The binder covers a patch of helices and loops on the cell division protein FtsK from Bacillaceae, where methionines and alanines lie alongside arginines and other charged side chains. The binder is a nanobody (VHH), and residues are numbered sequentially along each chain, not by an antibody scheme.

Target sequence: MLSWIELSEKETEKYYEEAKQCVIAMQAASVTMIQRRFRIGYRSAKMIIDRLEKNGVISPYNGKDPRKVLIKE

Starting binder: QVQLQESGGGLVQPGGSLRLSCAASGGTSDTYFMSWVRQAPGEGREWVSGISDDGSDTFYADSVKGRFTIARDNVKNTLYLLMDSLKSDDTAVYYCAKFDLDSLTPLRKHWGQGTQVTVSS

Here is the predicted structure of the unmutated complex.
């Protein structure tokens, strides 16, 4: 049985690069968009979003406004 | 086959308003992201605004935030851009784009033919 952390890491490894390309193309990012695009759970989508933020692809969440995409298509 | 048809462009004075429409037809997916992109003469394309499939998330370029409003009507499969406080810098051909969210690969992006917006004093 995979823990939720191990599953999230696996799905992040699998989908991160495609998620990055999608986010840059759409100039939009949210956890829900990632969940729907890849049909993955919240925790996996959140980990992808957090990694995009850590890598400077999207802005930090400020609690109010949608995230900005920091790389132009 | 997806078809996108923009309308509502025209000539306006600075400070004026326009509403653009983009009628979508021919697709089989009901989960798709839509956006507006514009291109001024002699320039590259500039992303303007986007909206999630259920309309709950809206996104704007800094250059238009507070002046433009994106909306969608999923019954009519129509995307809107309400443009207020128009400036000469907003002069461009405006295109709508559709991204299928339920396709794993490749990301499918569909474009309309564009509608001209001209803001002149």
């Amino acid at each position: 049985m995979l823990s939720w952390i191990e599953l999230s890491e696996k799905e992040t490894e699998k989908y991160y690069e495609e998620a990055k390309q999608c986010v840059i193309a759409m100039q939009a990012a949210s956890v829900t968009m990632i969940q729907r695009r890849f049909r993955i759970g919240y925790r996996s989508a959140k980990m992808i979003i957090d990694r995009l933020e850590k890598n400077g692809v999207i802005s930090p969440y400020n609690g109010k406004d949608p995230r900005k995409v920091l790389i132009k298509e | 086959q997806v078809q996108l048809q923009e309308s509502g462009g025209g000539l306006v004075q600075p400070g004026g308003s326009l509403r653009l429409s983009c009628a979508a037809s021919g697709g089989t997916s009901d989960t798709y992201f839509m956006s507006w992109v514009r291109q001024a003469p002699g320039e590259g394309r500039e992303w303007v605004s986007g909206i999630s499939d259920d309309g709950s998330d809206t996104f704007y370029a800094d250059s238009v935030k507070g002046r433009f409003t994106i909306a969608r009507d999923n019954v009519k499969n129509t995307l809107y851009l309400l443009m207020d406080s128009l400036k000469s810098d907003d002069t461009a051909v405006y295109y709508c784009a559709k991204f299928d969210l339920d396709s794993l690969t490749p990301l499918r992006k569909h474009w309309g033919q564009g509608t001209q917006v001209t803001v002149s004093s």

All structures and outcomes here are computed predictions, so experiments might show something different.

At the start, binder F33, F59, F99 and L101 share a nonpolar surface formed by target A25, M26, A28, M33 and P66. Binder D53, D62 and K109 form salt bridges with target R36, K68 and E73, respectively. Each trial makes one replacement in the parent sequence, meaning the best binder so far, and is compared with it.

## Trial 1: F59V

After F59V, the binder is predicted to bind more loosely. In CDR2, F59 lies against target A28, M33 and P66, whereas the valine variant cannot be placed reliably on the target. Valine may be too short to span that surface.

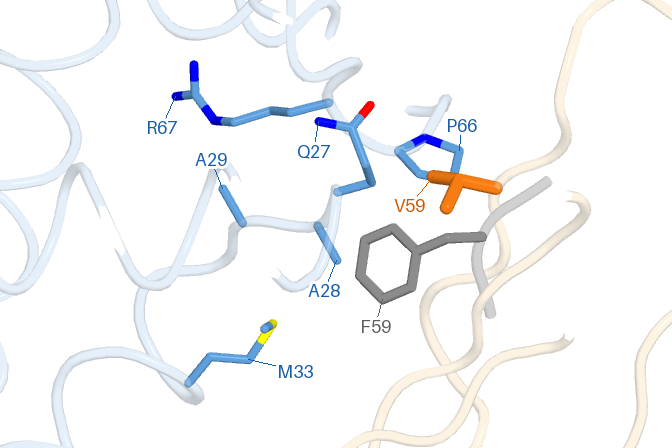
F59V is shown near target A28, M33 and P66, with the old side chain gray, the new one orange and target residues blue. Each close-up shows one of several predicted models, with close polar atoms joined by dashes; a bond that most other predictions lack is treated as absent in the text.

## Trial 2: D100K

With D100K, affinity is expected to fall sharply. D100 in CDR3 only grazes target R37, and the variant has no dependable bound structure. So slight a contact does not explain the loss, although a lysine could repel the arginine or disturb the loop's shape.

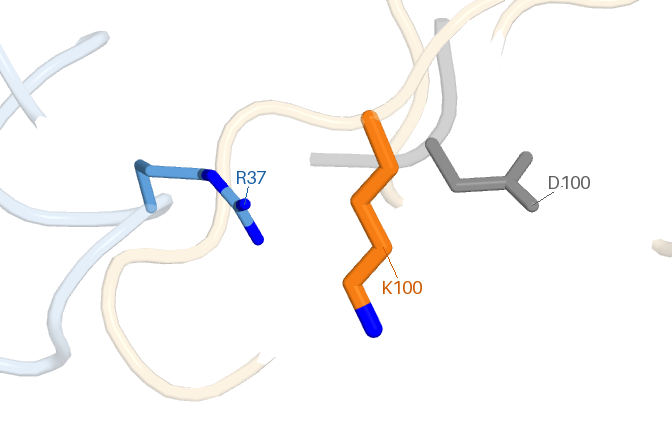
D100K is laid onto the parent's pose beside target R37.

## Trial 3: F33P

Against the parent sequence, F33P is predicted to make a much poorer binder. The F33 ring in CDR1 rests on target M26, A28 and M33, and with proline no clear binding arrangement emerges. Proline removes the ring and restricts the backbone, and either change could matter.

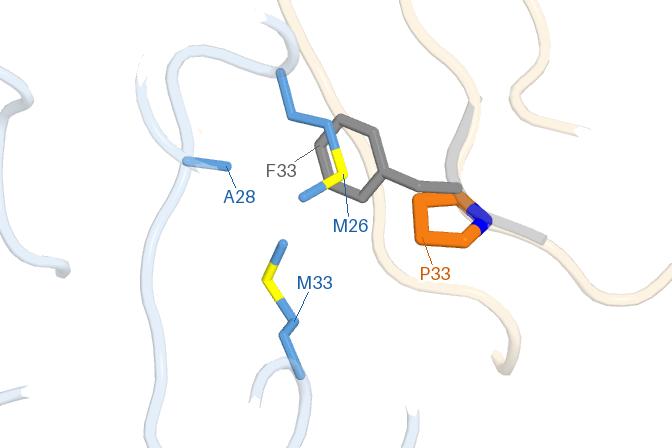
F33P is overlaid on the parent's pose with target M26, A28 and M33.

## Trial 4: K109L

K109L is flagged in the predictions as far looser than the parent sequence. K109 in CDR3 forms a salt bridge with target E73, which uncharged leucine cannot do. The variant's placement is uncertain, but the result suggests that this charge pair is an important anchor.

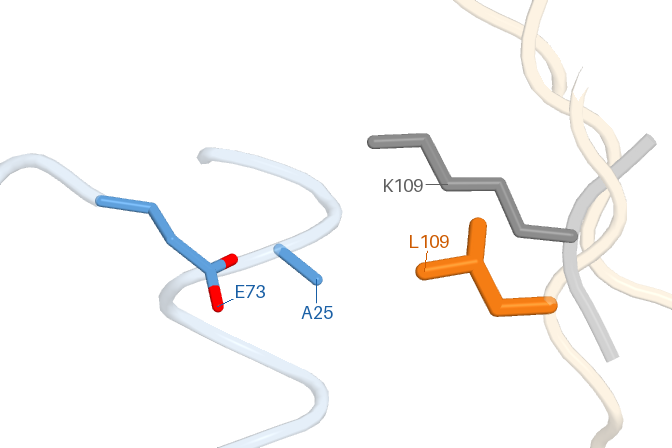
K109L is shown with target A25 and E73.

## Trial 5: S103P

The S103P mutant shows enhanced binding in the predictions. S103 in CDR3 makes a backbone hydrogen bond to target R37, while proline instead lies against target R37 and R39. Binder L101 also gains contact with R37, and binder D102 now makes a backbone hydrogen bond to it.

Arginine has a hydrocarbon stem that can support a nonpolar ring, and proline may also steady the loop. S103P is carried forward into the parent sequence.

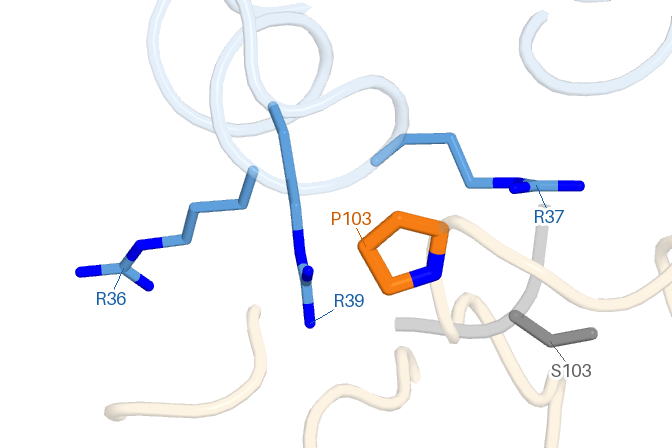
S103P is shown beside target R36, R37 and R39.

## Trial 6: T105Q

After T105Q, the binder is expected to bind about as before. Both residues at this CDR3 position hydrogen-bond to target R37 through their backbone, which plausibly explains why the side chain matters little. The parent sequence keeps T105.

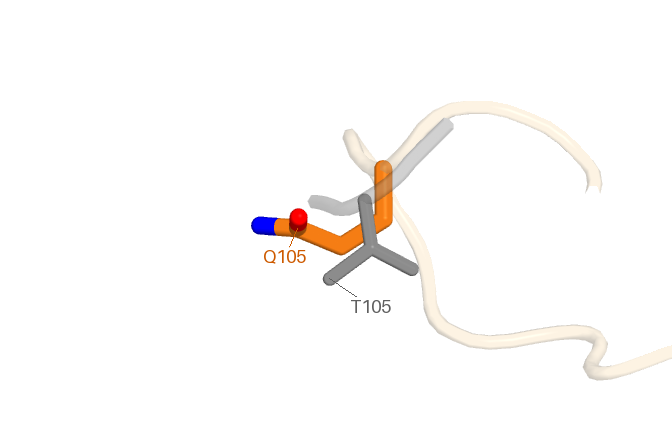
T105Q is shown with no target residue close enough to draw.

## Trial 7: F59R

With F59R, predicted affinity decreases. In the current parent sequence, F59 contacts target A28, A29 and P66. Arginine keeps A28 and P66, loses A29 and adds a hydrogen bond to the backbone of target R67.

Elsewhere, binder Y32 gains contact with target M33 and R36. However, binder D53 stops resting on R36, binder D54 loses its salt bridge to R36, and binder D57 loses its hydrogen bond to target S30. Taken with F59V, this suggests that a broad nonpolar ring suits the site, and F59 stays.

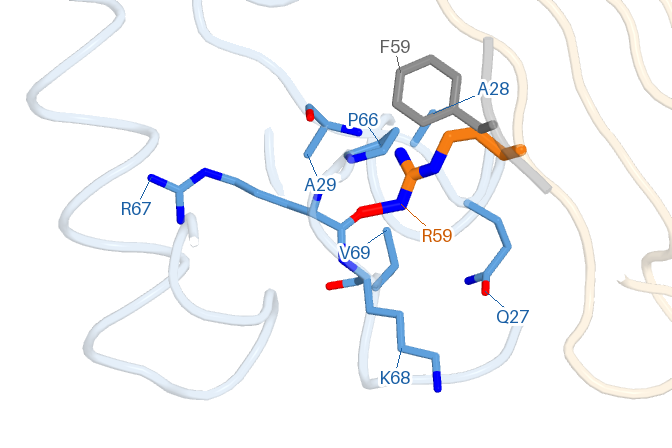
F59R is shown among target A28, A29, P66 and R67.

## Trial 8: F99S

Relative to the parent sequence, F99S is predicted to give a far poorer binder. F99 in CDR3 covers target A25 and M26, and the serine variant finds no convincing position on the target. A small polar side chain probably leaves this nonpolar spot poorly covered.

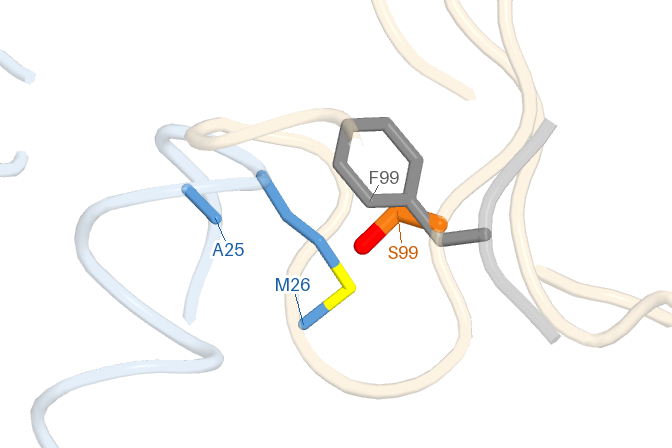
F99S is laid onto the parent's pose next to target A25 and M26.

## Trial 9: P103R

P103R is modelled as looser than the parent sequence. Proline contacts target R37 and R39, whereas arginine lies against R37 and F38 and hydrogen-bonds to target Y15. The new contacts apparently do not make up for losing proline's shape or for bringing positive charge near the target's arginines. P103 stays.

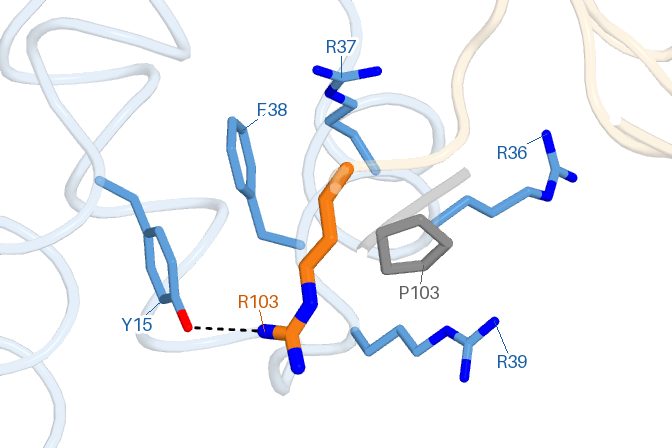
P103R is shown with target Y15, R37, F38 and R39.

## Trial 10: F33M

In the F33M mutant, computed binding is greatly diminished. Phenylalanine sits on target M26, A28 and M33, but methionine yields no trustworthy complex. Since methionine is also large and nonpolar, hydrophobicity alone seems insufficient at this CDR1 position.

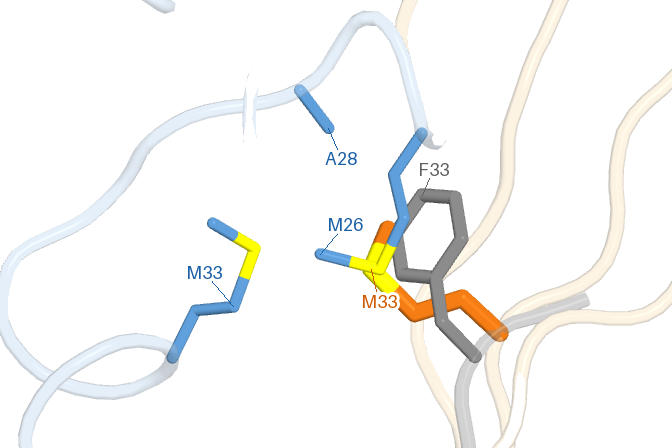
F33M is shown against target M26, A28 and M33.

## Trial 11: F33V

After F33V, the binder is predicted to bind much more loosely. Again the variant cannot be positioned with confidence, so its contacts are unknown. Proline, methionine and valine all lack a flat aromatic face, which may be what the surface of target M26, A28 and M33 favors.

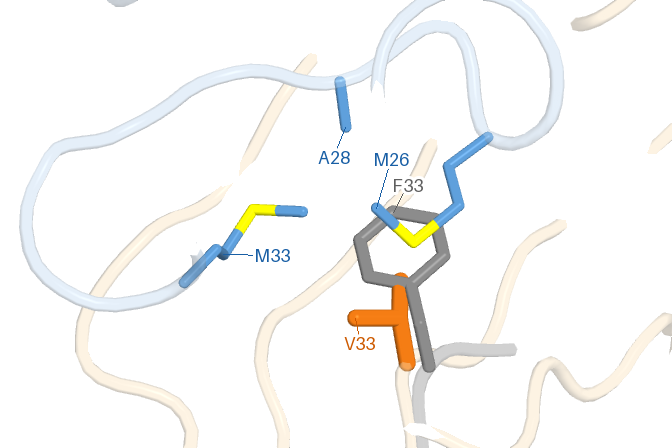
F33V is shown beside target M26, A28 and M33.

## Trial 12: D57Q

With D57Q, affinity is expected to stay roughly put. Glutamine preserves the hydrogen bond from this CDR2 position to target S30, although binder D53 no longer leans on target R36. A serine hydroxyl can pair with either an acid or an amide, so the charge appears dispensable. The parent sequence keeps D57.

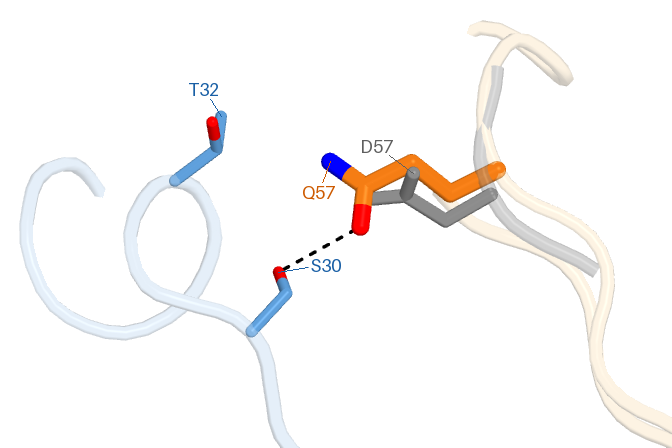
D57Q is shown near target S30 and T32.

## Trial 13: F99H

Against the parent sequence, F99H is predicted to leave a much poorer binder. Phenylalanine's contacts with target A25 and M26 give way to an uncertain binding arrangement. Histidine retains an aromatic ring but is much more polar, so this result and F99S both point toward a need for nonpolar surface.

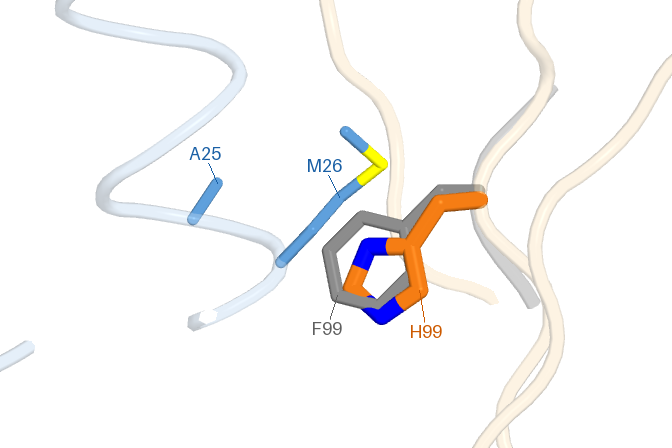
F99H is shown with target A25 and M26.

## Trial 14: L104G

L104G is flagged in the predictions as tighter than the parent sequence. L104 in CDR3 has no consistent contact with the target, and glycine only brushes target R37, so direct contacts do not explain the gain. Glycine permits unusual backbone angles and may help the loop turn after P103. L104G joins S103P in the parent sequence.

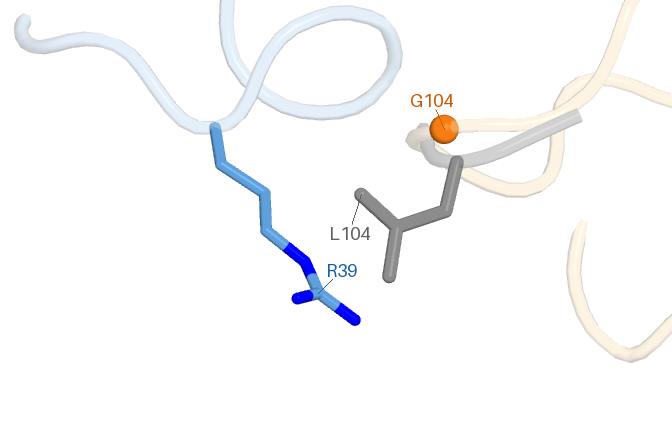
L104G is shown near target R39.

## Trial 15: G104A

In the G104A mutant, predicted binding is diminished. Glycine's faint contact with target R37 disappears, and binder L101 also loses its contact with that arginine. Both alanine and leucine rank below glycine, consistent with a loop that needs backbone freedom or has little room for a side chain. G104 stays.

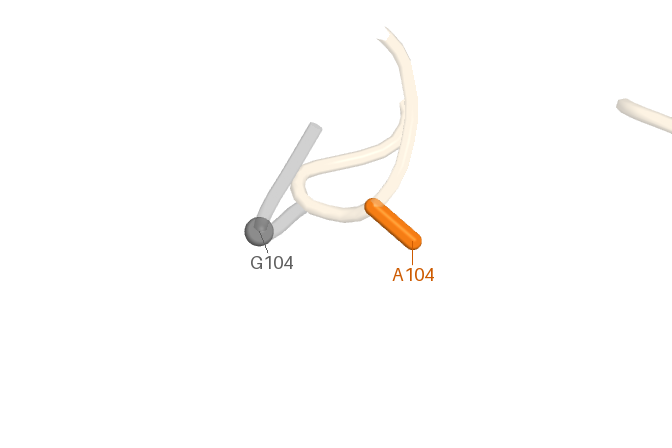
G104A is shown with no target residue near enough to draw.

## Trial 16: F33Y

After F33Y, the binder is expected to bind much as before. Tyrosine keeps the contacts with target M26, A28 and M33 and adds a hydrogen bond to the M26 backbone. That bond brings no clear gain, perhaps because it replaces bonds to water. The only tolerated replacement tried here is aromatic, supporting the inference that the ring matters. The parent sequence keeps F33.

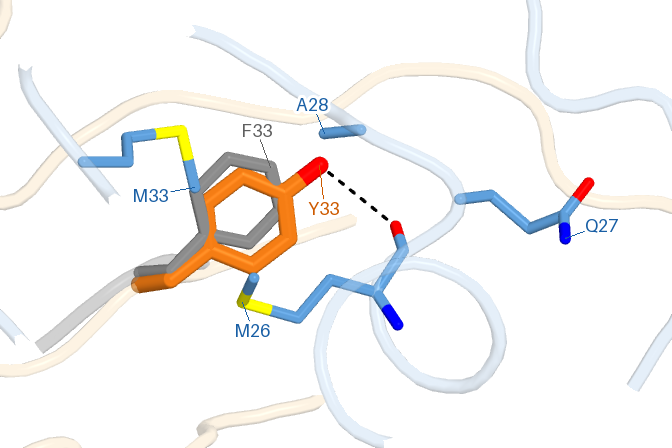
F33Y is shown among target M26, Q27, A28 and M33.

## Trial 17: P103R

With P103R, now made next to G104, predicted affinity drops steeply. Proline's contacts with target R37 and R39 are exchanged for contacts with F38 and R39 and a hydrogen bond to Y15. The arginine also approaches the positive charge of target K14, while elsewhere binder K65 gains a salt bridge with target D65.

Repulsion from K14 and the lost R37 contact may explain why the penalty is larger than in trial 9. P103 is again retained.

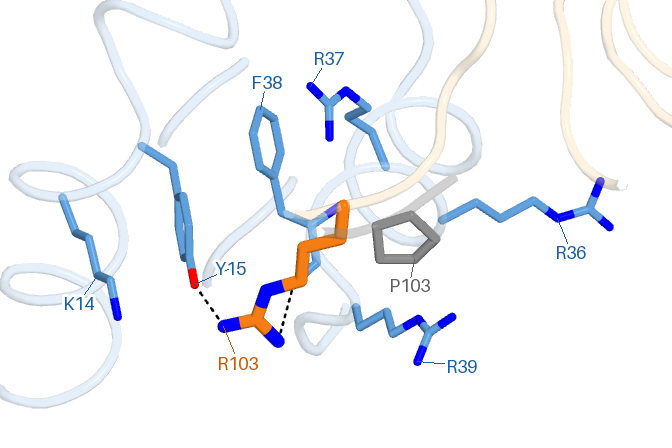
P103R is shown with target K14, Y15, R37, F38 and R39.

## Trial 18: F99L

Against the parent sequence, F99L is predicted to make a far better binder. Leucine covers target A25 and M26, as phenylalanine does, but the surrounding interface shifts. Binder T31 gains contact with target R36, binder L107 reaches target Q21, and binder K65 forms a salt bridge with target D65. Meanwhile, binder F33 loses target M33 and binder L101 loses target M26.

Unlike serine and histidine, leucine keeps the position nonpolar, and its smaller size relative to phenylalanine may let the binder settle more favorably. F99L is carried forward.

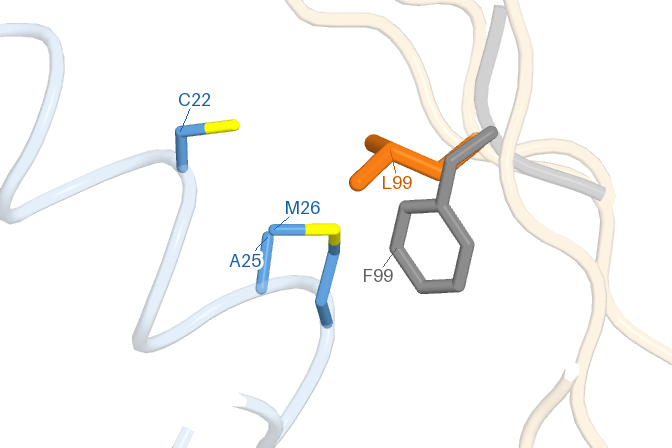
F99L is shown beside target C22, A25 and M26.

## What the target favors

The best design of the series combines F99L+S103P+L104G, all in CDR3. It is predicted to bind far better than the start, and its interface is modelled with confidence.

Final binder: QVQLQESGGGLVQPGGSLRLSCAASGGTSDTYFMSWVRQAPGEGREWVSGISDDGSDTFYADSVKGRFTIARDNVKNTLYLLMDSLKSDDTAVYYCAKLDLDPGTPLRKHWGQGTQVTVSS

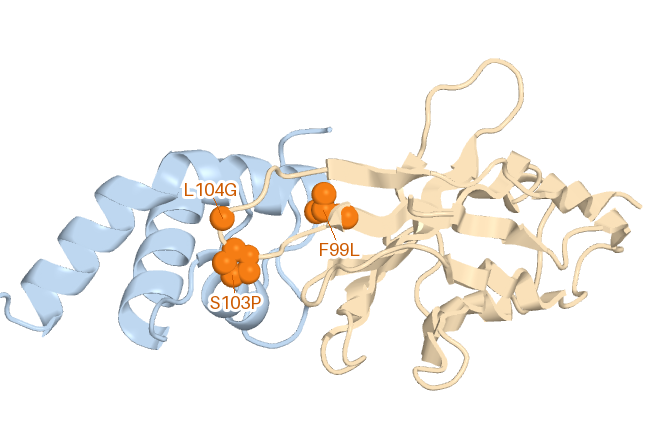
The whole final complex is shown with the target pale blue, the binder pale orange and the side chains that differ from the start as orange spheres.

The predictions favor nonpolar cover for target A25, M26, A28, A29 and P66, with a particular shape at each binder position. Position 33 does best with phenylalanine or tyrosine, position 59 with phenylalanine, and position 99 with leucine. Near target R37 and R39, they favor binder P103 followed by G104, in a loop whose backbone hydrogen-bonds to R37 at positions 101, 102 and 105.

Among the polar positions, the predictions favor keeping binder D100 and the pairing of binder K109 with target E73, while positions 57 and 105 tolerate glutamine. The final model also pairs binder D53, D62 and K65 with target R36, K68 and D65, and sets binder W47 against target M26 and Q27, though no trial tests these binder positions directly.

The predictions argue against removing the aromatic ring at binder position 33 or 59, placing a polar residue at 99, adding positive charge at 100 or 103, restoring a side chain at 104, or exchanging the lysine at 109 for leucine.